Q: The target is a BLUF domain-containing protein from Flavobacteriia.

Target sequence: MENHNNYTICYFSDETVTLSEADMEALFDKSTSFNNAHNIYGIFLHIAGKYLQILEGDKAVIDPLYSRILEDSRHKNIYEVFNKKTDSLIFKEYNSKFSIIKTAEDLDDINRYLESNRYDSRCDKLARLLAPFMMFREV

Starting nanobody, numbered sequentially along the chain: EVQLVESGGGLVQPGRSLTLSCAASGFSFGDEAMGWYRQAPGKQRELVAAIFEDIVIYADSVKGRFTISRDNAKNSIYLQMNSLRPEDTALYYCAALEYGGRRLYWGQGTQVTVSS

Predicted structure:
């Protein structure tokens, strides 16, 4: 039972600077590489100057990672939606890896997953929080 | 049935301000994301701003000039438009996103014209 001390963390924030396409891709690549290597699941979204991220995995890995995220000068106005112990890695079943949400198709895919899992409070809350991003892409 | 009624449009000079209002009825209060879209003549409809709880999103073209807000007690949203420019001239629509993320409900629109 190696997953007894798993946590789920969700936050959103405002960018402080608009990263170049190359720098944003590097941020995404570094995030996915680290998280996949450490069995951290979730999503990372950047749309309209906002970041939203969910991290699920072992507390021993997630706490130092979240501390680095909170101190990162590339964003501000960080609002922690939840940070709690969990018995399940609900985002492990989404894509078996940490996922970057960049396109309208990516948004549609995660929204379908969240809607199918609204019995879980994390998925219900995320589905509601994603609604403005869904509106942003609808036109 | 869902109804969205916009008001507050008009003719204004460049650099001036307007406030648009949208009263909503016919759905669960506070459960839907809402927003403002606009459509200029000959152009596609575009999102201006969207709001749900503490999350607010703006189009780049209006960021810093427009502010969206929501009053759940009145089931209304507002768009404060400052430093108006001729390119802001458009028909402005209130919209609400259906639960599940697939369908937008639309108001009838209110015209904003920015001209000397």
């Amino acid at each position: 039972m190696e997953n007894h001390n798993n946590y789920t963390i969700c936050y959103f924030s405002d960018e402080t600077v608009t990263l170049s396409e190359a720098d944003m891709e590097a941020l995404f690549d570094k995030s996915t590489s680290f998280n996949n290597a450490h069995n951290i699941y979730g999503i990372f979204l950047h749309i309209a100057g906002k970041y939203l991220q969910i991290l699920e995995g072992d507390k021993a890995v997630i706490d130092p990672l979240y501390s680095r995220i909170l101190e990162d000068s590339r964003h501000k106005n960080i609002y922690e939606v939840f940070n709690k112990k969990t018995d399940s890695l609900i985002f492990k079943e989404y894509n078996s890896k940490f996922s970057i949400i960049k396109t309208a198709e990516d948004l549609d895919d995660i929204n379908r997953y969240l809607e199918s899992n609204r019995y879980d409070s994390r998925c219900d809350k995320l589905a509601r929080l994603l609604a403005p991003f869904m509106m942003f892409r609808e036109v | 049935e869902v109804q969205l009624v916009e008001s507050g449009g008009g003719l204004v000079q460049p650099g001036r301000s307007l406030t648009l209002s949208c009263a909503a009825s016919g759905f669960s209060f506070g459960d839907e994301a809402m927003g403002w879209y606009r459509q200029a003549p000959g152009k596609q409809r575009e999102l201006v701003a969207a709001i749900f709880e503490d999350i607010v999103i703006y189009a780049d073209s209006v960021k810093g000039r427009f502010t969206i807000s929501r009053d759940n007690a009145k089931n209304s949203i507002y768009l404060q438009m400052n430093s108006l420019r001729p390119e802001d001239t458009a028909l402005y629509y209130c919209a609400a996103l259906e639960y599940g993320g697939r369908r937008l409900y639309w108001g009838q629109g209110t015209q904003v014209t920015v001209s000397s």

A: The structures here are computed, so every effect on binding is a prediction rather than a measurement.

Q: What do A50F, F52E, D54Q and V56Q do together in CDR2?

A: Predicted binding is greatly reduced. The binder's Ala50 and Phe52 originally rest against target Pro132, and also meet Met135 and Arg128, respectively. This candidate cannot be placed reliably, so contacts cannot show which edit is responsible.

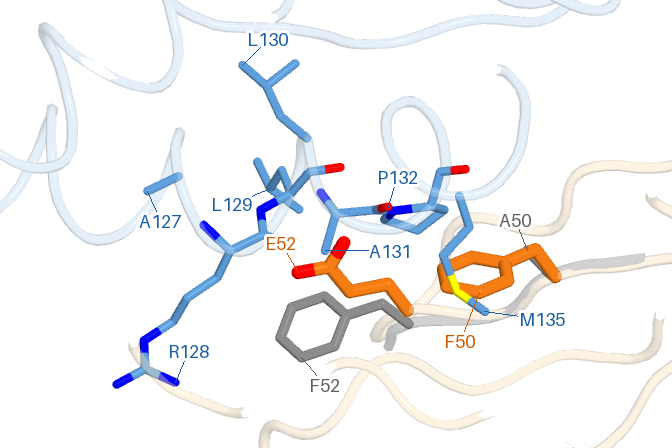
F52E and A50F are overlaid on the earlier pose near target Arg128, Pro132 and Met135, with old side chains gray, new ones orange and target residues blue. Dashes in these pictures mark polar contacts in a single prediction; the text goes by what most predictions agree on, which may be fewer bonds.

Q: What about R102G in CDR3?

A: Predicted binding is essentially unchanged. Glycine removes a positive charge near target Arg112 and makes no lasting contact, suggesting that any repulsion there costs little. The starting design remains the running best.

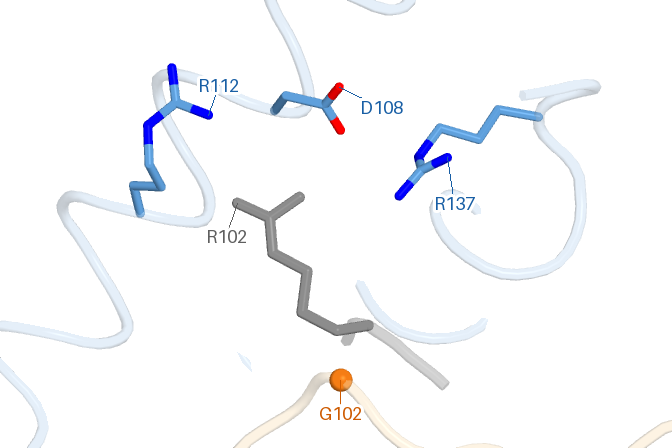
R102G is shown with target Asp108, Arg112 and Arg137.

Q: And V56D with I57F, in CDR2?

A: The modelled interface deteriorates. Binder position 56 keeps its backbone hydrogen bond to target Lys50, while Phe57 trades target Ala48 for Lys50. The binder's Ala50 loses target Pro132 and Met135, and its Ile55 loses Leu129. The larger ring may displace its neighbours, though the aspartate could also matter.

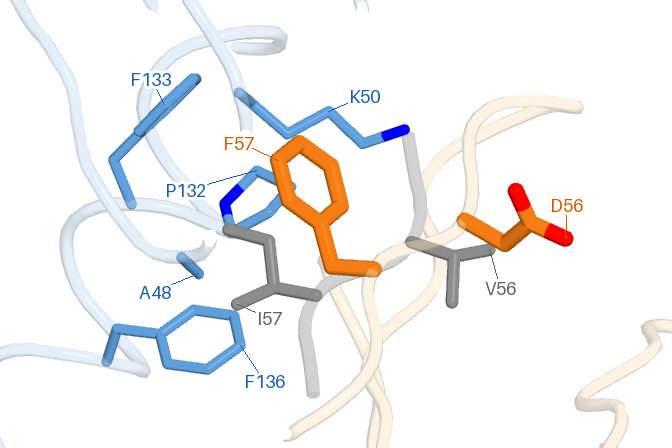
I57F and V56D appear beside target Ala48, Lys50, Phe133 and Phe136.

Q: How do D54Q in CDR2 and Y99H in CDR3 fare?

A: They come out ahead in the prediction and enter the running best. Binder Asp54 only grazes target Phe12 and Tyr79, whereas the longer, neutral glutamine lies against both rings. Binder His99 preserves tyrosine's hydrogen bond to target Arg118. Either edit could supply the gain.

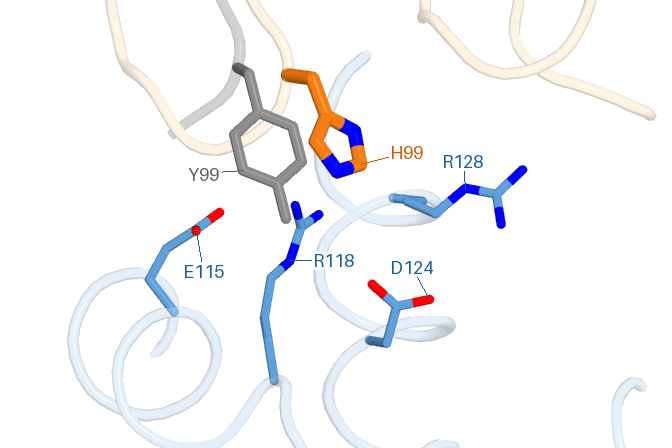
Y99H is shown among target Glu115, Arg118, Asp124 and Arg128.

Q: What happens with A33V in CDR1 and G100Y in CDR3?

A: Predicted affinity is lower. Binder Val33 adds contact with target Met135, and Tyr100 settles against target Arg118 and Asp124. However, the binder's His99 loses its hydrogen bond, Ala50 loses target Met135, and Ile55 loses target Phe133. The added bulk seems to disturb the existing fit.

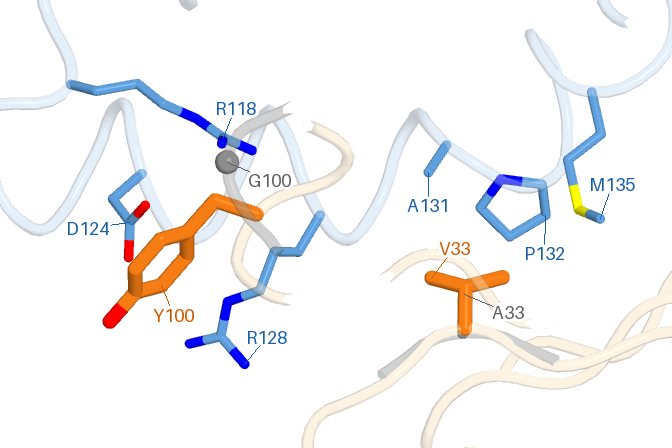
G100Y and A33V appear near target Arg118, Asp124 and Met135, with the old binder overlaid on the new pose.

Q: And G35Y alone, in CDR1?

A: It is predicted to diminish binding sharply. Binder Gly35 lightly brushes target Met135; tyrosine presses against Met135 and Pro132, and the pose shifts. Despite new contacts elsewhere, the binder's framework Tyr37 loses its hydrogen bond to the Met135 backbone. There is probably no room for a ring here.

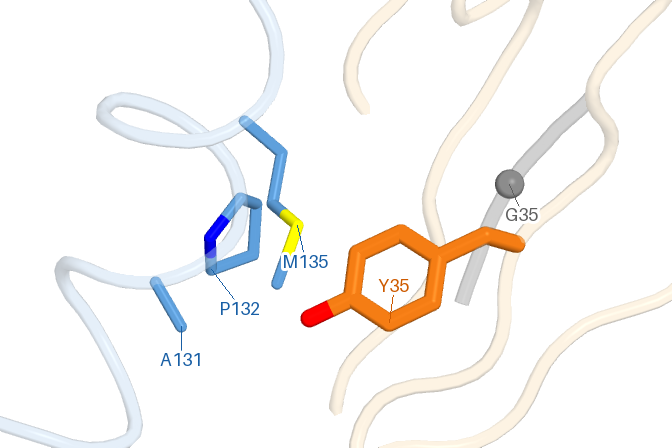
G35Y is shown with target Ala131, Pro132 and Met135.

Q: What about D31E in CDR1 with F52Y, V56I and I57L in CDR2?

A: Predicted binding is improved, making this candidate the running best. Binder Asp31, by now only skimming target Arg128, becomes a longer glutamate that forms a salt bridge and a backbone hydrogen bond with it. Binder Tyr52 and Ile56 retain their predecessors' contacts, while Leu57 adds target Lys50. Framework Lys63 gains a hydrogen bond to the backbone of target Ala48, though binder Ala50 loses Met135. The credit cannot be divided among the edits.

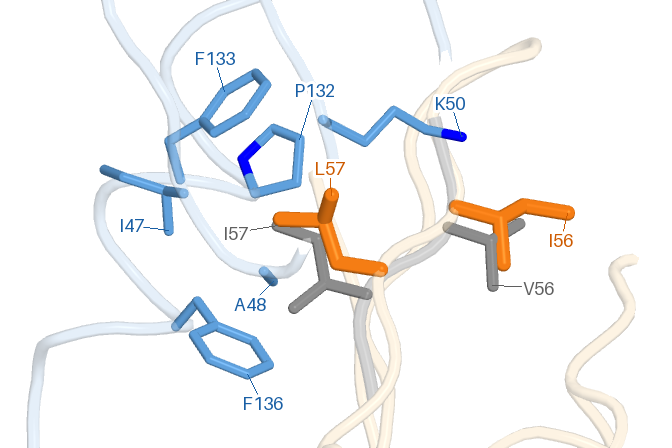
I57L and V56I appear beside target Ala48, Lys50, Pro132 and Phe136.

Q: What does I55L do in CDR2?

A: It is predicted to boost binding and is carried forward. Leucine keeps isoleucine's contacts with target Phe12, Leu129, Pro132 and Phe133, and also reaches Lys50. Binder Gln54 gives up target Phe12 but gains a hydrogen bond to Tyr79. With size unchanged, branching farther from the backbone probably suits this hydrophobic patch better.

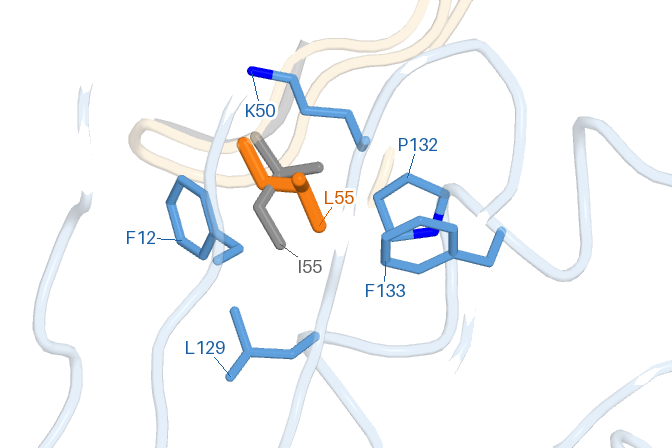
I55L is shown among target Phe12, Lys50, Leu129, Pro132 and Phe133.

Q: How about Y52R and E53G in CDR2, plus E98I and R102G in CDR3?

A: This candidate comes out behind in the prediction. Binder Arg52 loses target Leu129 and brings positive charge close to target Arg128, while Gly53 forfeits the salt bridge to target Lys125. Both plausibly suit this basic stretch poorly, though neither is tested alone. The new CDR3 residues make no persistent contact.

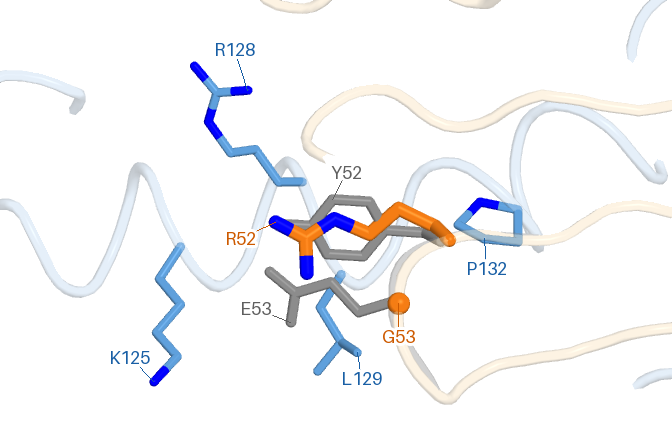
Y52R and E53G appear with target Lys125, Arg128, Leu129 and Pro132.

Q: And M34V, L57F, Y58N and A95I, across all three CDRs?

A: Predicted affinity is much lower. Binder Phe57 keeps leucine's partners, positions 34 and 58 remain marginal, and Ile95 now leans on target Met135. Binder Tyr37 loses its hydrogen bond to that methionine, and Glu31 its salt bridge. Crowding near Met135 is one possible cause.

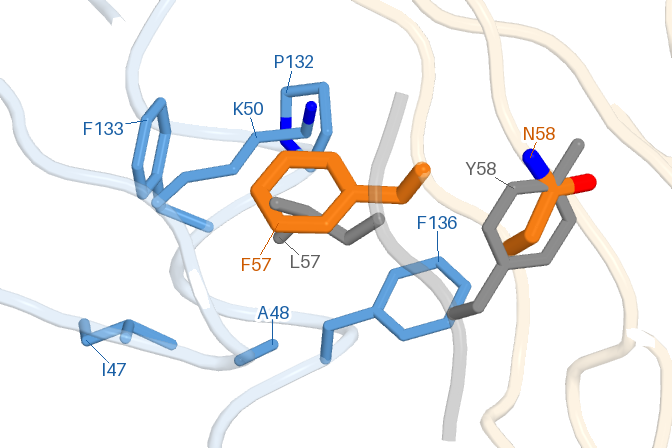
L57F and Y58N are shown near target Ala48, Lys50, Phe133 and Phe136.

Q: What does Y52Q do by itself?

A: Predicted binding is about the same, so Tyr52 stays. Glutamine still meets target Arg128 and Pro132 but not Leu129. Binder Glu53 gains a salt bridge to Arg128 as Glu31 loses its backbone hydrogen bond there. A ring thus appears dispensable at this CDR2 position.

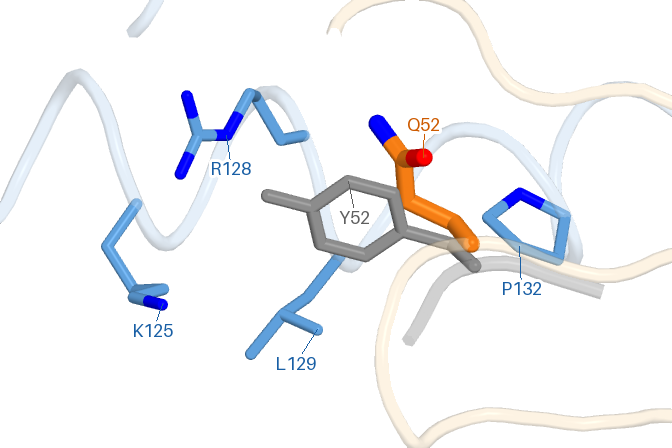
Y52Q appears beside target Arg128, Leu129 and Pro132.

Q: And M34F in CDR1?

A: The prediction hardly moves. Either side chain only grazes target Met135, which probably explains the tolerance.

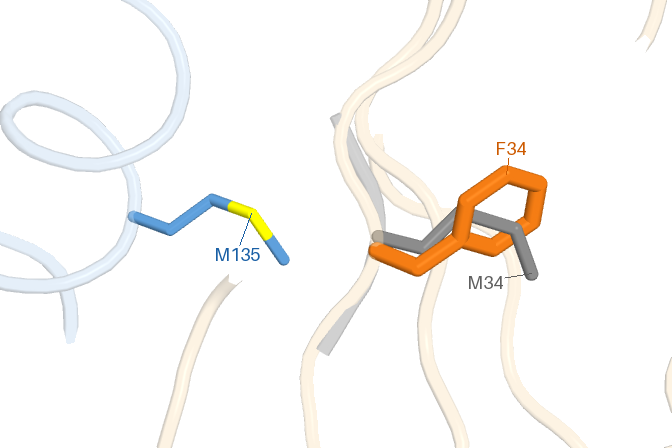
M34F is shown with target Met135.

Q: What about G100E in CDR3?

A: It comes out roughly level in the prediction. Binder Gly100 has only a faint contact with target Glu115, and glutamate finds no stable partner, even with target Arg118 nearby.

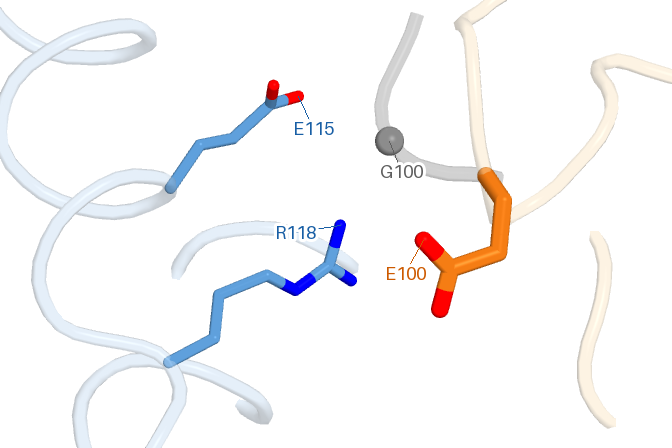
G100E appears near target Glu115 and Arg118.

Q: How does R102Q fare in the same loop?

A: Predicted affinity is effectively unchanged. Like glycine earlier, glutamine removes the charge beside target Arg112 without establishing a contact of its own.

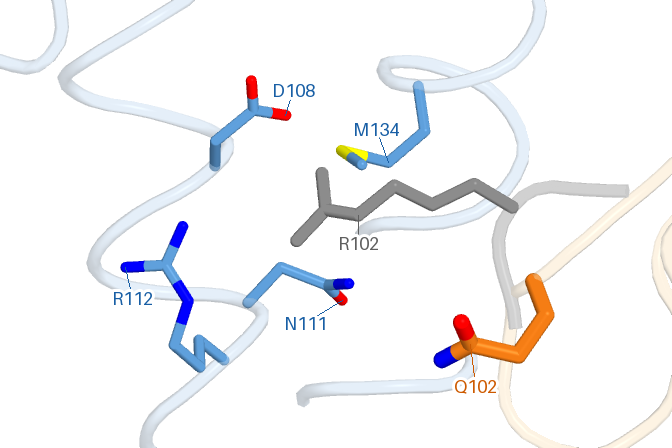
R102Q is shown with target Asp108, Asn111, Arg112 and Met134.

Q: What happens with E53S and A59Y in CDR2?

A: Predicted binding is reduced. Serine loses the salt bridge to target Lys125, while binder position 59 merely brushes target Phe136 before and after. The lost charge pair is the likelier cause, consistent with the E53G candidate, but it is not isolated.

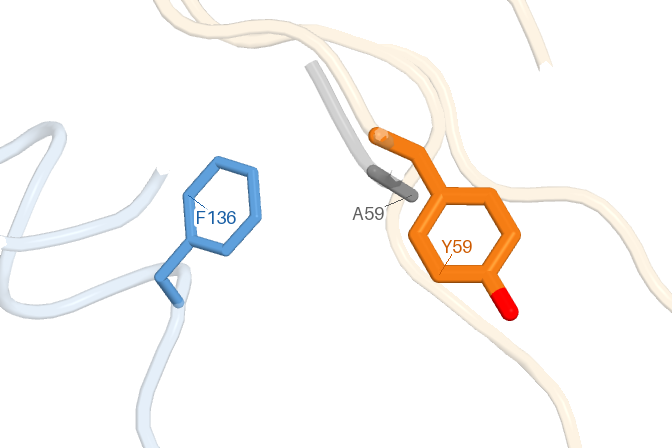
A59Y appears beside target Phe136.

Q: And G100D with R102G?

A: The modelled interface is about as good as before, and neither edit is kept. Binder Asp100 skims target Arg118, and Gly102 has no lasting partner. Binder His99 gains a backbone hydrogen bond to Arg118 without evident benefit.

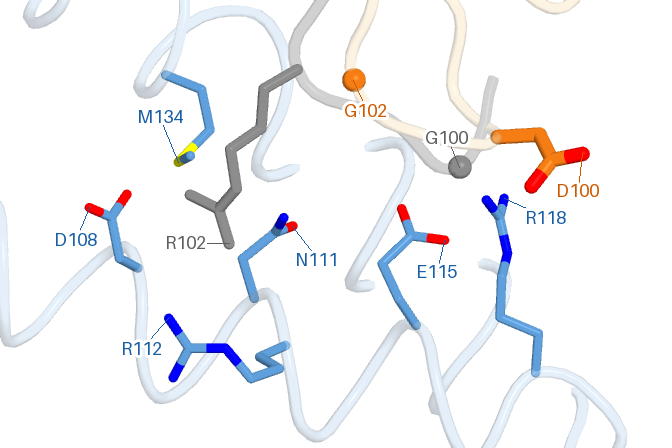
G100D and R102G are shown near target Arg112, Glu115 and Arg118.

Q: Which design is best overall?

A: The candidate carrying D31E, F52Y, D54Q, I55L, V56I, I57L and Y99H. Its predicted binding is greatly improved over the start, and its interface is modelled with confidence.

Final sequence: EVQLVESGGGLVQPGRSLTLSCAASGFSFGEEAMGWYRQAPGKQRELVAAIYEQLILYADSVKGRFTISRDNAKNSIYLQMNSLRPEDTALYYCAALEHGGRRLYWGQGTQVTVSS

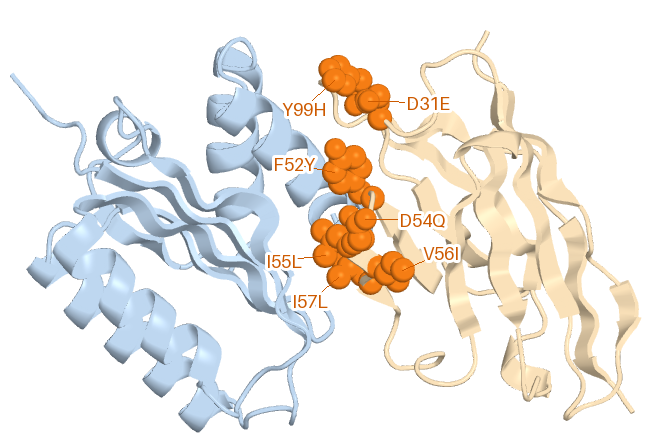
The final complex shows the target in pale blue and the binder in pale orange, with side chains that differ from the start as orange spheres.

Q: What does this target want from a binder?

A: The predictions favor aliphatic CDR2 side chains on the hydrophobic surface around target Pro132 and Phe133: leucine at 55 and, less certainly, at 57. Around them, they favor acidic Glu31 and Glu53 facing target Arg128 and Lys125, neutral Gln54 against target Tyr79, and a hydrogen bond from position 99 to target Arg118. Binder position 52 accepts an aromatic ring or glutamine, while Tyr37, Leu47, Leu97 and Leu104 gather around target Met135.

They favor keeping binder Gly35 small, and perhaps Ala33, Ala50 and Ala95 too. Candidates with a charge at 52, no acid at 53 or phenylalanine at 57 all fall behind, though always alongside other edits. Adding an acid at 100 or removing the charge at 102 brings no predicted gain.